The target is 7,8-dihydroneopterin aldolase from a flowering plant, an enzyme of folate biosynthesis. The site spans several helices and nearby loops, where hydrophobic side chains lie among charged ones.

Target sequence: MRRTSVDTQPITAQHQHALSSSHPATGNRSERGSTKKERDILKESKCIFSGPSMGEREFVDKDKLILRGLKFHGFHGVKSEEKKLGQKFVIDVDAWLDLNDAGKSDDISDTVSYTDIYRIVKEVVEGPSQNLLESVAHLIANTTLLKHPQISAVRVKVGKPHVAVHGTIDYLGVEILRYKKKLI

The starting design is a 92-residue minibinder with four helices: PSEREVLEVLLEWAEDLYEFLEKVRDGEDVSEEREEIAEILEDISESQGFLWWLILRAKKFVAEMPTDEELREDIMQLARNLINMLREELAQ

A model of the two together, with the target as the first chain:
Amino acid sequence: MRRTSVDTQPITAQHQHALSSSHPATGNRSERGSTKKERDILKESKCIFSGPSMGEREFVDKDKLILRGLKFHGFHGVKSEEKKLGQKFVIDVDAWLDLNDAGKSDDISDTVSYTDIYRIVKEVVEGPSQNLLESVAHLIANTTLLKHPQISAVRVKVGKPHVAVHGTIDYLGVEILRYKKKLI
Amino acid sequence: PSEREVLEVLLEWAEDLYEFLEKVRDGEDVSEEREEIAEILEDISESQGFLWWLILRAKKFVAEMPTDEELREDIMQLARNLINMLREELAQ
């Protein structure tokens, strides 16, 4: 028997503040969203914002959520064999946020669900093929930051524990750190 | 284009996406908005990977127009988070 999950409090009043203050402007949406100039701007925006500023890395919270050894089959890589056959990827995630309120309240709403981060990792690794491990790690980190604004930084390690090269290498991977940042 | 101009356009798009989903939730006719959103999503999908997860879900929603509330609400929450981040940036 599954428990109903409808006891979630509505937080709409505080978040709607930003949306309702812009409501009159959205009445002209078809005029704004369809101009050729605006579409050209969106197409050209891809390279304006790509990393943390040096100043923002000093604002990382001290507490963190830890996920280790997330394993999924994915098709990332530049070689055709990797794209066709796929392989196991192993992901570690650290997510920094203030855990003080959750520690005091014992309320899951005061923290970030590690299950949500697990789901993000699963969807990225099992999703569309990327050419580079750097891209996989980047997508996991940025998606986590977008979905959970209370997270101040995310570290992602993506590896291929089953050797894709000859020799003595047991593990190949990348590890990145991304800070909560301004878009663009 | 300037960084501020790009942020303003992205904000307008994110607000339009959110409003589109509200109309779908409320049962309003969105035939025209659906086509406009789909075109913009194709343009943005060449963009930086920060928006990848939102774009992927929005594309699936616009293509399938599912009645399932879970995907719609997930996209709305992502769009709301994006709107808030853009407004903070533009406010300086």
């Amino acid at each position: 028997m599954r428990r109903t999950s409808v006891d979630t409090q509505p937080i709409t009043a505080q978040h709607q503040h930003a949306l309702s203050s812009s409501h009159p402007a959205t009445g002209n949406r078809s005029e704004r969203g369809s101009t050729k100039k605006e579409r050209d701007i969106l197409k050209e925006s891809k390279c304006i914002f790509s990393g943390p500023s040096m100043g923002e890395r000093e604002f990382v919270d001290k507490d963190k959520l830890i996920l280790r050894g997330l394993k999924f089959h994915g098709f990332h890589g530049v070689k055709s064999e990797e794209k066709k056959l796929g392989q196991k990827f192993v992901i570690d995630v650290d997510a920094w946020l203030d855990l003080n309120d959750a520690g005091k309240s014992d309320d899951i709403s005061d923290t970030v669900s590690y299950t949500d981060i697990y789901r993000i990792v699963k969807e990225v690794v099992e999703g569309p093929s990327q050419n580079l491990l750097e891209s996989v790690a980047h997508l996991i980190a940025n998606t986590t930051l977008l979905k959970h604004p209370q997270i101040s930084a995310v570290r992602v390690k993506v590896g291929k524990p089953h050797v894709a090269v000859h020799g003595t290498i047991d593990y190949l991977g990348v590890e990145i750190l991304r800070y909560k940042k301004k878009l663009i | 284009p300037s960084e501020r101009e790009v942020l303003e356009v992205l904000l307008e798009w994110a607000e339009d996406l959110y409003e589109f989903l509200e109309k779908v939730r409320d049962g309003e006719d969105v035939s025209e908005e659906r086509e406009e959103i789909a075109e913009i999503l194709e343009d943005i999908s060449e963009s930086q990977g920060f928006l990848w997860w939102l774009i992927l879900r929005a594309k699936k929603f616009v293509a399938e127009m599912p009645t399932d509330e879970e995907l719609r609400e997930d996209i709305m929450q992502l769009a709301r988070n994006l709107i808030n981040m853009l407004r903070e940036e533009l406010a300086q």

All structures and changes in binding described here are computed, and none has been checked by experiment. Each candidate is made from, and compared with, the parent sequence, meaning the best design so far.

## Candidate 1: Leu56Tyr

With Leu56Tyr, in helix 3, computed binding goes up. Both the old leucine and the new tyrosine rest against target Pro128. Aromatic rings often stack well on proline, which may explain the gain, although the binder also shifts and its Glu5 loses contact with target Ile41. The edit is carried forward.

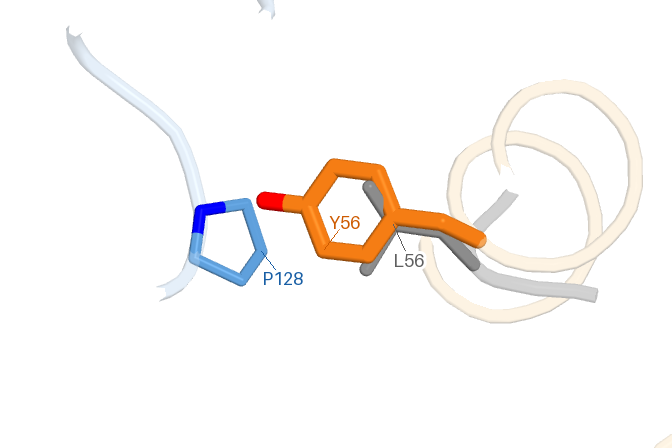
Leu56Tyr beside target Pro128, with the old side chain in gray, the new one in orange and the target in blue. Throughout, dashed lines are the polar contacts of just the one model drawn; the text follows the consensus of the predictions, so the two can differ.

## Candidate 2: Glu19Asn

Glu19Asn, in helix 1, leaves predicted binding about the same. The glutamate forms a salt bridge with target Arg29 in the starting design but has no stable partner in the parent sequence, and asparagine only grazes that arginine. There seems to be little to lose here. The edit is not kept.

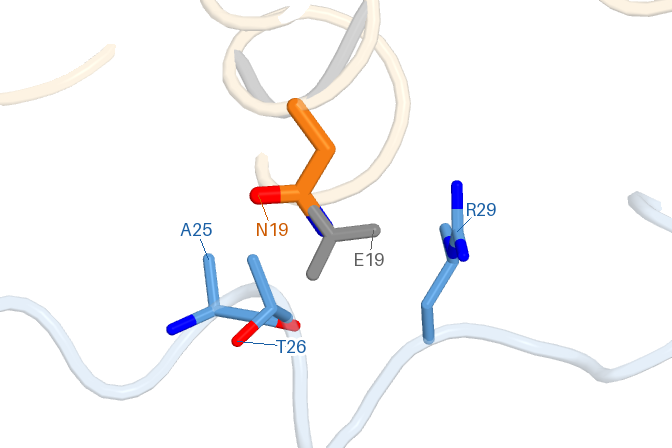
Glu19Asn near target Ala25, Thr26 and Arg29, with the old binder overlaid on the new pose.

## Candidate 3: Arg25Pro and Ile83Leu

Pairing Arg25Pro in helix 1 with Ile83Leu in helix 4 gives a design that underperforms in silico. Neither position holds a lasting contact before or after, yet binder Phe50 comes away from target Leu146. Proline lacks the backbone hydrogen that helices rely on and may disturb the fold, but its effect cannot be separated from that of Ile83Leu. Both are dropped.

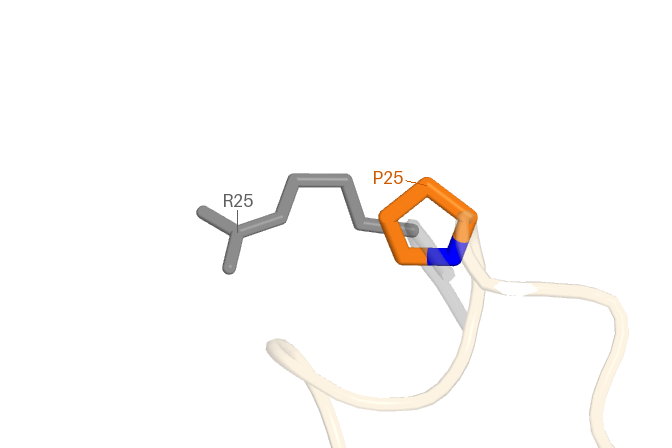
Arg25Pro, with no target residue near enough to draw.

## Candidate 4: Leu78Met

The modelled interaction gets stronger with Leu78Met, in helix 4. Methionine keeps the leucine's partners, target Leu146 and Lys147, while binder Leu82 newly meets target Phe49. The longer, more flexible side chain plausibly lets this helix settle more snugly. Met78 joins the parent sequence.

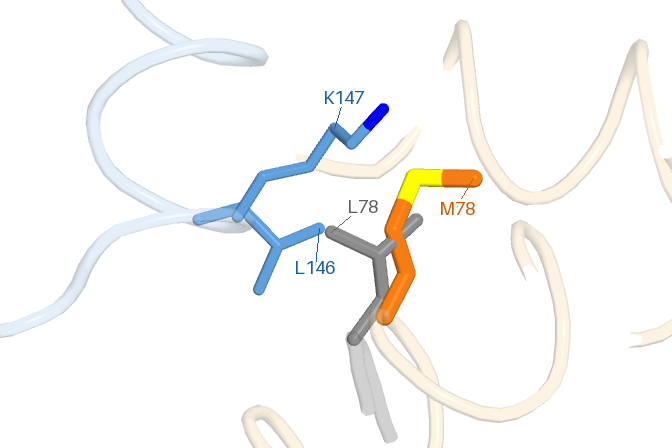
Leu78Met with target Leu146 and Lys147.

## Candidate 5: Met85Gln

Predicted binding is weaker after Met85Gln, also in helix 4. Methionine lies against target Phe49 and Leu183, whereas glutamine only brushes these and Leu146. Binder Phe50 also loses target Leu146, though binder Asp74 gains a contact with target Lys147. Glutamine is similar in length to methionine, so its polar amide is the likely mismatch with this oily patch. Met85 stays.

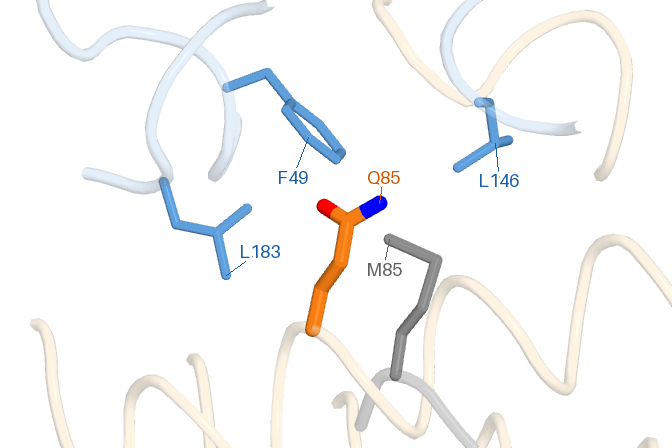
Met85Gln among target Phe49, Leu146 and Leu183.

## Candidate 6: Trp53Met

Trp53Met, in helix 3, sends computed binding down. Tryptophan spreads across target Glu123, Val124, Pro128 and Thr143, but methionine reaches only Glu123 and Thr143. The shifted pose also puts binder Arg57 near target Lys147, a like charge. A slim chain apparently cannot replace the broad ring, and the edit is discarded.

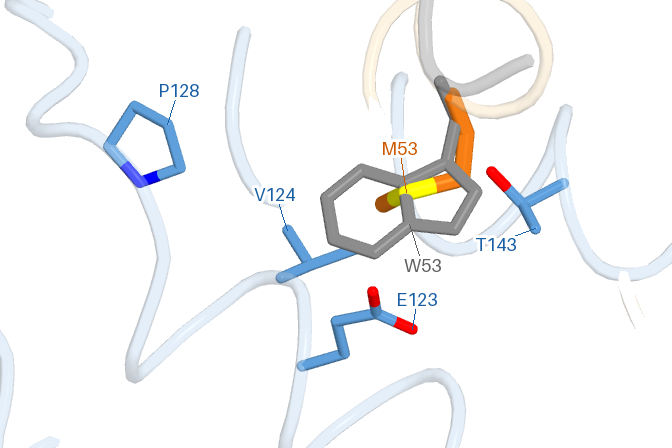
Trp53Met with target Glu123, Val124, Pro128 and Thr143.

## Candidate 7: Glu12Ala

The modelled interaction is essentially unchanged by Glu12Ala, in helix 1. Glutamate sits close to the similarly negative target Glu38, while alanine makes only glancing contact with target Arg3 and Arg29. Removing a repulsion sounds useful, but water may already screen these charges. The parent sequence stands.

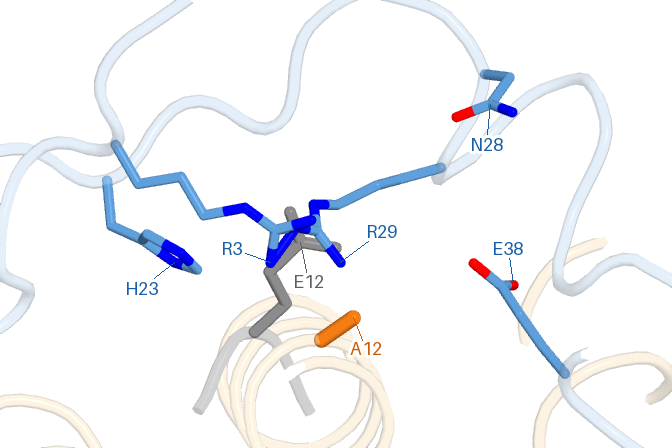
Glu12Ala with target Arg3, His23, Asn28, Arg29 and Glu38.

## Candidate 8: Trp53Tyr

The Trp53Tyr candidate underperforms in silico. Tyrosine retains contact with target Glu123, Val124 and Thr143 and adds a hydrogen bond to Glu123. Like methionine, however, it misses target Pro128, and binder Leu82 also parts from target Phe49. This suggests that tryptophan's reach is worth more than the new hydrogen bond. Trp53 is retained.

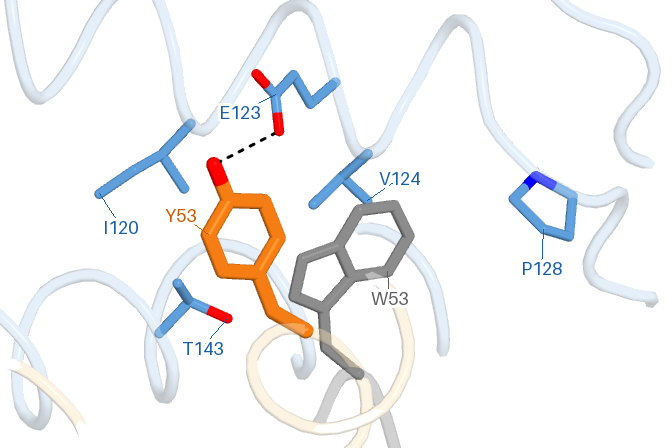
Trp53Tyr with target Ile120, Glu123, Val124, Pro128 and Thr143.

## Candidate 9: Ser47Asp, Arg80Thr and Asn84His

With Ser47Asp, Arg80Thr and Asn84His together, computed binding holds roughly level. In the loop before helix 3, Ser47 makes a backbone hydrogen bond with target Cys47, whereas aspartate merely skims target Lys46. Positions 80 and 84, in helix 4, have no consistent partner either way, and binder Leu82 loses target Phe49. The contacts do not explain why these losses are tolerated. None of the edits is kept.

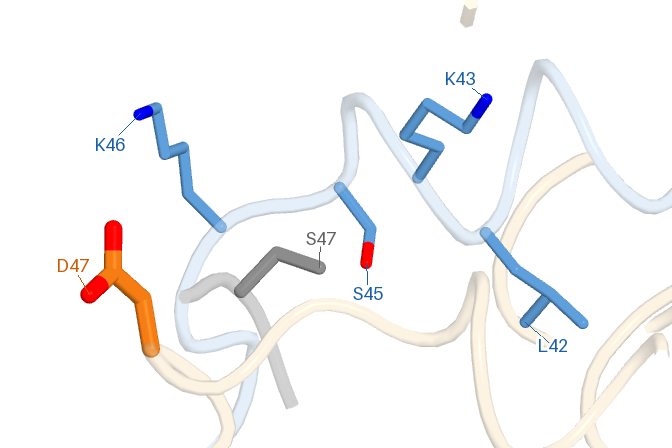
Ser47Asp near target Leu42, Lys43, Ser45 and Lys46.

## Candidate 10: Leu11His, Arg80Tyr and Glu89Met

The modelled interaction gets weaker when Leu11His in helix 1 accompanies Arg80Tyr and Glu89Met in helix 4. Positions 11 and 80 do not engage the target in either form. Met89 keeps the glutamate's contact with target Leu183 and adds Phe49, but binder Leu86 moves from Leu183 to Phe49, which binder Leu82 leaves. That reshuffling could be responsible, as could a polar histidine unsettling the binder's fold. All three edits are set aside.

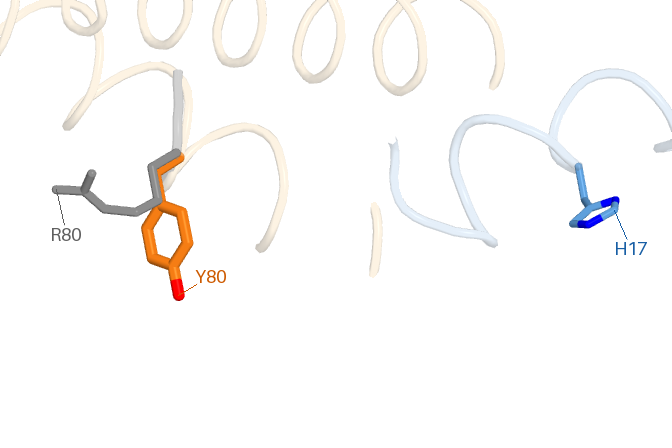
Arg80Tyr with target His17.

## Candidate 11: Tyr18Val and Ile40Leu

Combining Tyr18Val in helix 1 with Ile40Leu in helix 2 outperforms the parent sequence in silico. Valine gives up the tyrosine's contact with target Leu19. Position 40 still touches target Leu42 lightly and now also brushes Arg39. Elsewhere, binder Asp43 gains target Leu42 and binder Leu54 gains target Leu146, although binder Asp74 nears the like charge of target Asp116. The benefit may come from this reseating, and neither edit can be credited alone. Both are carried forward.

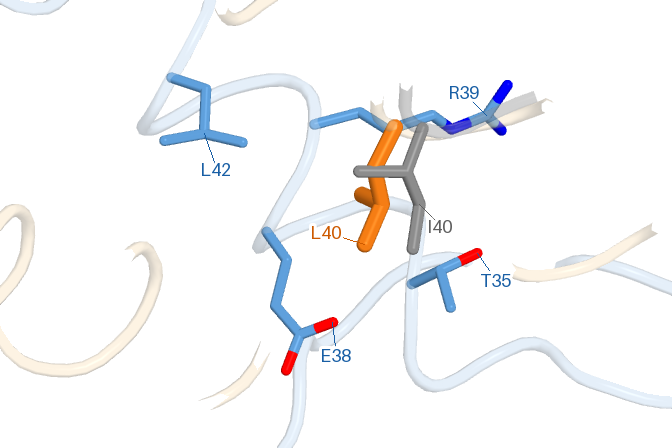
Ile40Leu near target Thr35, Glu38, Arg39 and Leu42, with the old binder overlaid on the new pose.

## Candidate 12: Glu8Arg, Glu12Ala and Glu19Asn

Predicted binding is stronger with Glu8Arg, Glu12Ala and Glu19Asn, all in helix 1. Positions 8 and 19 lack stable partners before and after. Ala12 removes the negative charge beside target Glu38 and grazes Arg29, and binder Glu5 regains target Ile41.

Glu12Ala and Glu19Asn each make little difference alone in earlier parent sequences, but Glu8Arg is not tested alone, so it cannot simply take the credit. Together they make the helix less negative, which may suit the surroundings of target Glu38. All three enter the parent sequence.

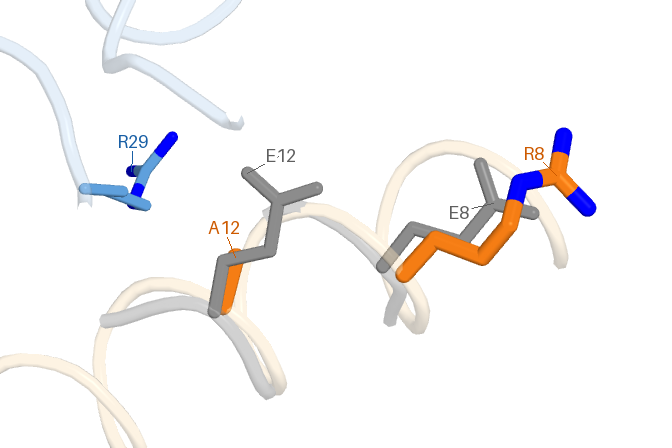
Glu12Ala and Glu8Arg with target Arg29, the old binder superimposed on the new pose.

## Candidate 13: Val6Arg, Trp53Phe and Met78Phe

Computed binding goes down sharply with Val6Arg, Trp53Phe and Met78Phe. In helix 1, valine's packing against target Ser45 gives way to faint arginine contacts with Ile41 and Ser45. Phe53 trades target Val124 and Pro128 for Ile120 and Lys147, while Phe78 adds target Thr143 to the methionine's partners. Binder Gln48 loses hydrogen bonds to target Ser45 and the Ile48 backbone, and binder Leu51 leaves target Phe49. The disruption is too widespread to pin on one edit, and none is kept.

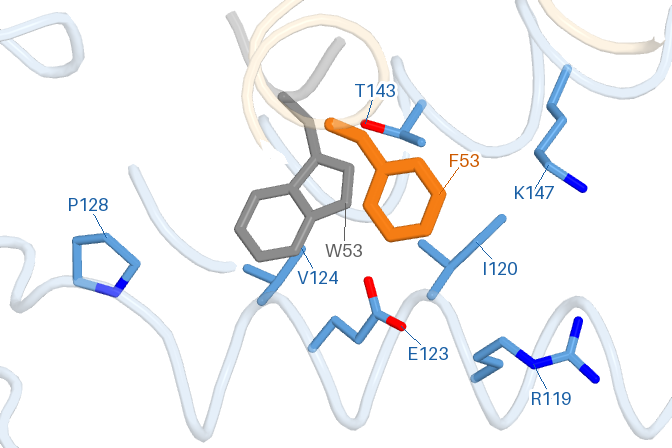
Trp53Phe among target Ile120, Glu123, Val124, Pro128, Thr143 and Lys147.

## Candidate 14: Val9Ala

Val9Ala, in helix 1, makes the modelled interaction much weaker. Alanine touches the same target residues as valine (Glu38, Ile41 and Leu42), but probably fills the space between them less well. Neighboring contacts rearrange too: binder Glu5, Leu7 and Leu10 lose target Ile41, Leu183 and Ile48 respectively, and new contacts, such as binder Leu10 with target Leu42, apparently do not compensate. Val9 stays.

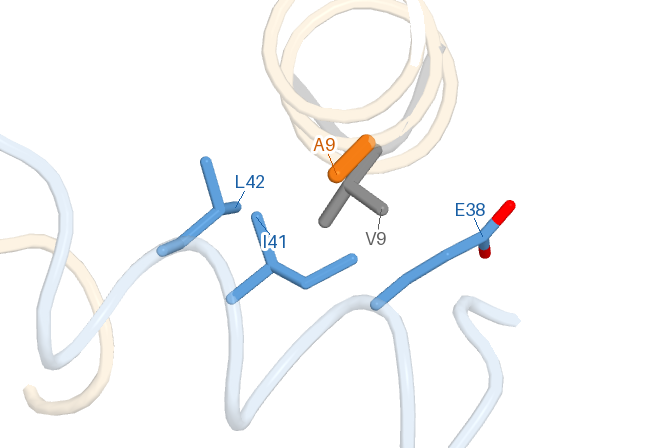
Val9Ala with target Glu38, Ile41 and Leu42, the old binder superimposed on the new pose.

## Candidate 15: Val9Ala, Trp52Tyr and Trp53Tyr

The combination of Val9Ala, Trp52Tyr and Trp53Tyr underperforms in silico by a wide margin. Ala9 again keeps the valine's partners. In helix 3, Tyr52 holds target Leu139 and Tyr53 holds target Glu123, Val124 and Thr143, but both lose Pro128. The salt bridge from binder Glu39 to target Arg39 also disappears. Val9Ala and Trp53Tyr each weaken predicted binding alone, so the effect of Trp52Tyr remains unknown. The parent sequence is unchanged.

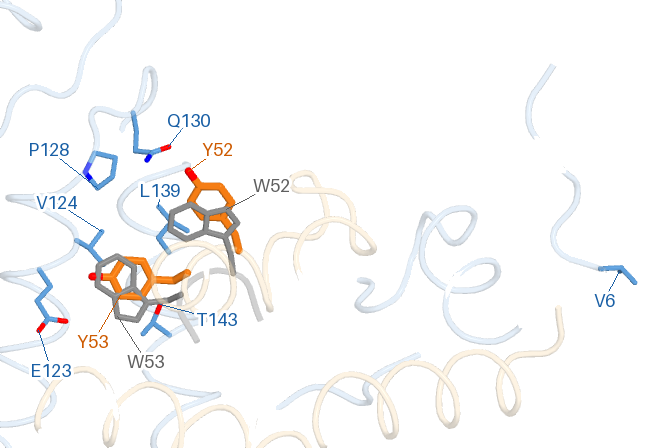
Trp53Tyr and Trp52Tyr with target Glu123, Val124, Pro128, Gln130, Leu139 and Thr143.

## The resulting design and what the target favors

The best design overall is candidate 12, whose predicted binding is much stronger than the starting design's and whose interface is modelled with confidence. It carries Glu8Arg, Glu12Ala, Tyr18Val, Glu19Asn, Ile40Leu, Leu56Tyr and Leu78Met.

Final sequence: PSEREVLRVLLAWAEDLVNFLEKVRDGEDVSEEREEIAELLEDISESQGFLWWLIYRAKKFVAEMPTDEELREDIMQMARNLINMLREELAQ

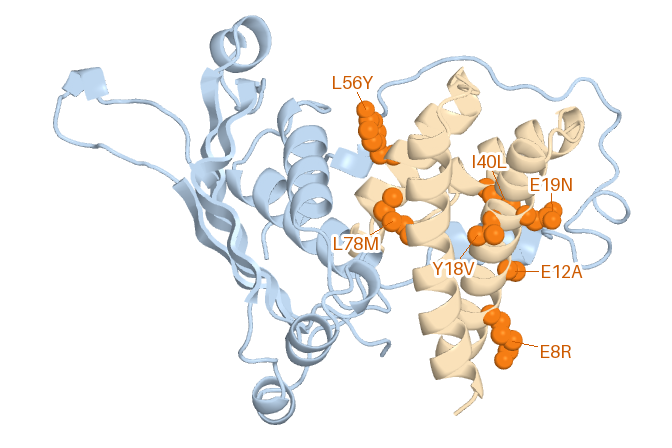
The final complex, with the target in pale blue, the binder in pale orange and side chains that differ from the start as orange spheres.

The predictions favor well-fitted hydrophobic side chains in three regions. Against target Glu38, Ile41 and Leu42, they prefer valine to alanine at binder position 9. Around target Pro128, they favor tryptophan at 53 and tyrosine at 56, alongside binder Trp52. Along helix 4, they favor methionine at 78 against target Leu146 and Lys147, and methionine over glutamine at 85 against target Phe49.

Polar contacts complete the modelled interface, though they are not tested individually. Binder Glu39 and Asp43 pair with target Arg39, binder Arg57 pairs with target Glu123, and binder Gln48 and Asn81 hydrogen-bond to the target backbone. A less acidic helix 1 and the Val18 and Leu40 pair are each favored only as a group of edits.

The predictions argue against shrinking binder Val9 or Trp53, placing a polar amide at 85 and, less certainly, putting proline at 25. On this surface they appear to reward side chains that fully cover the hydrophobic patches, and an added hydrogen bond need not make up for lost coverage.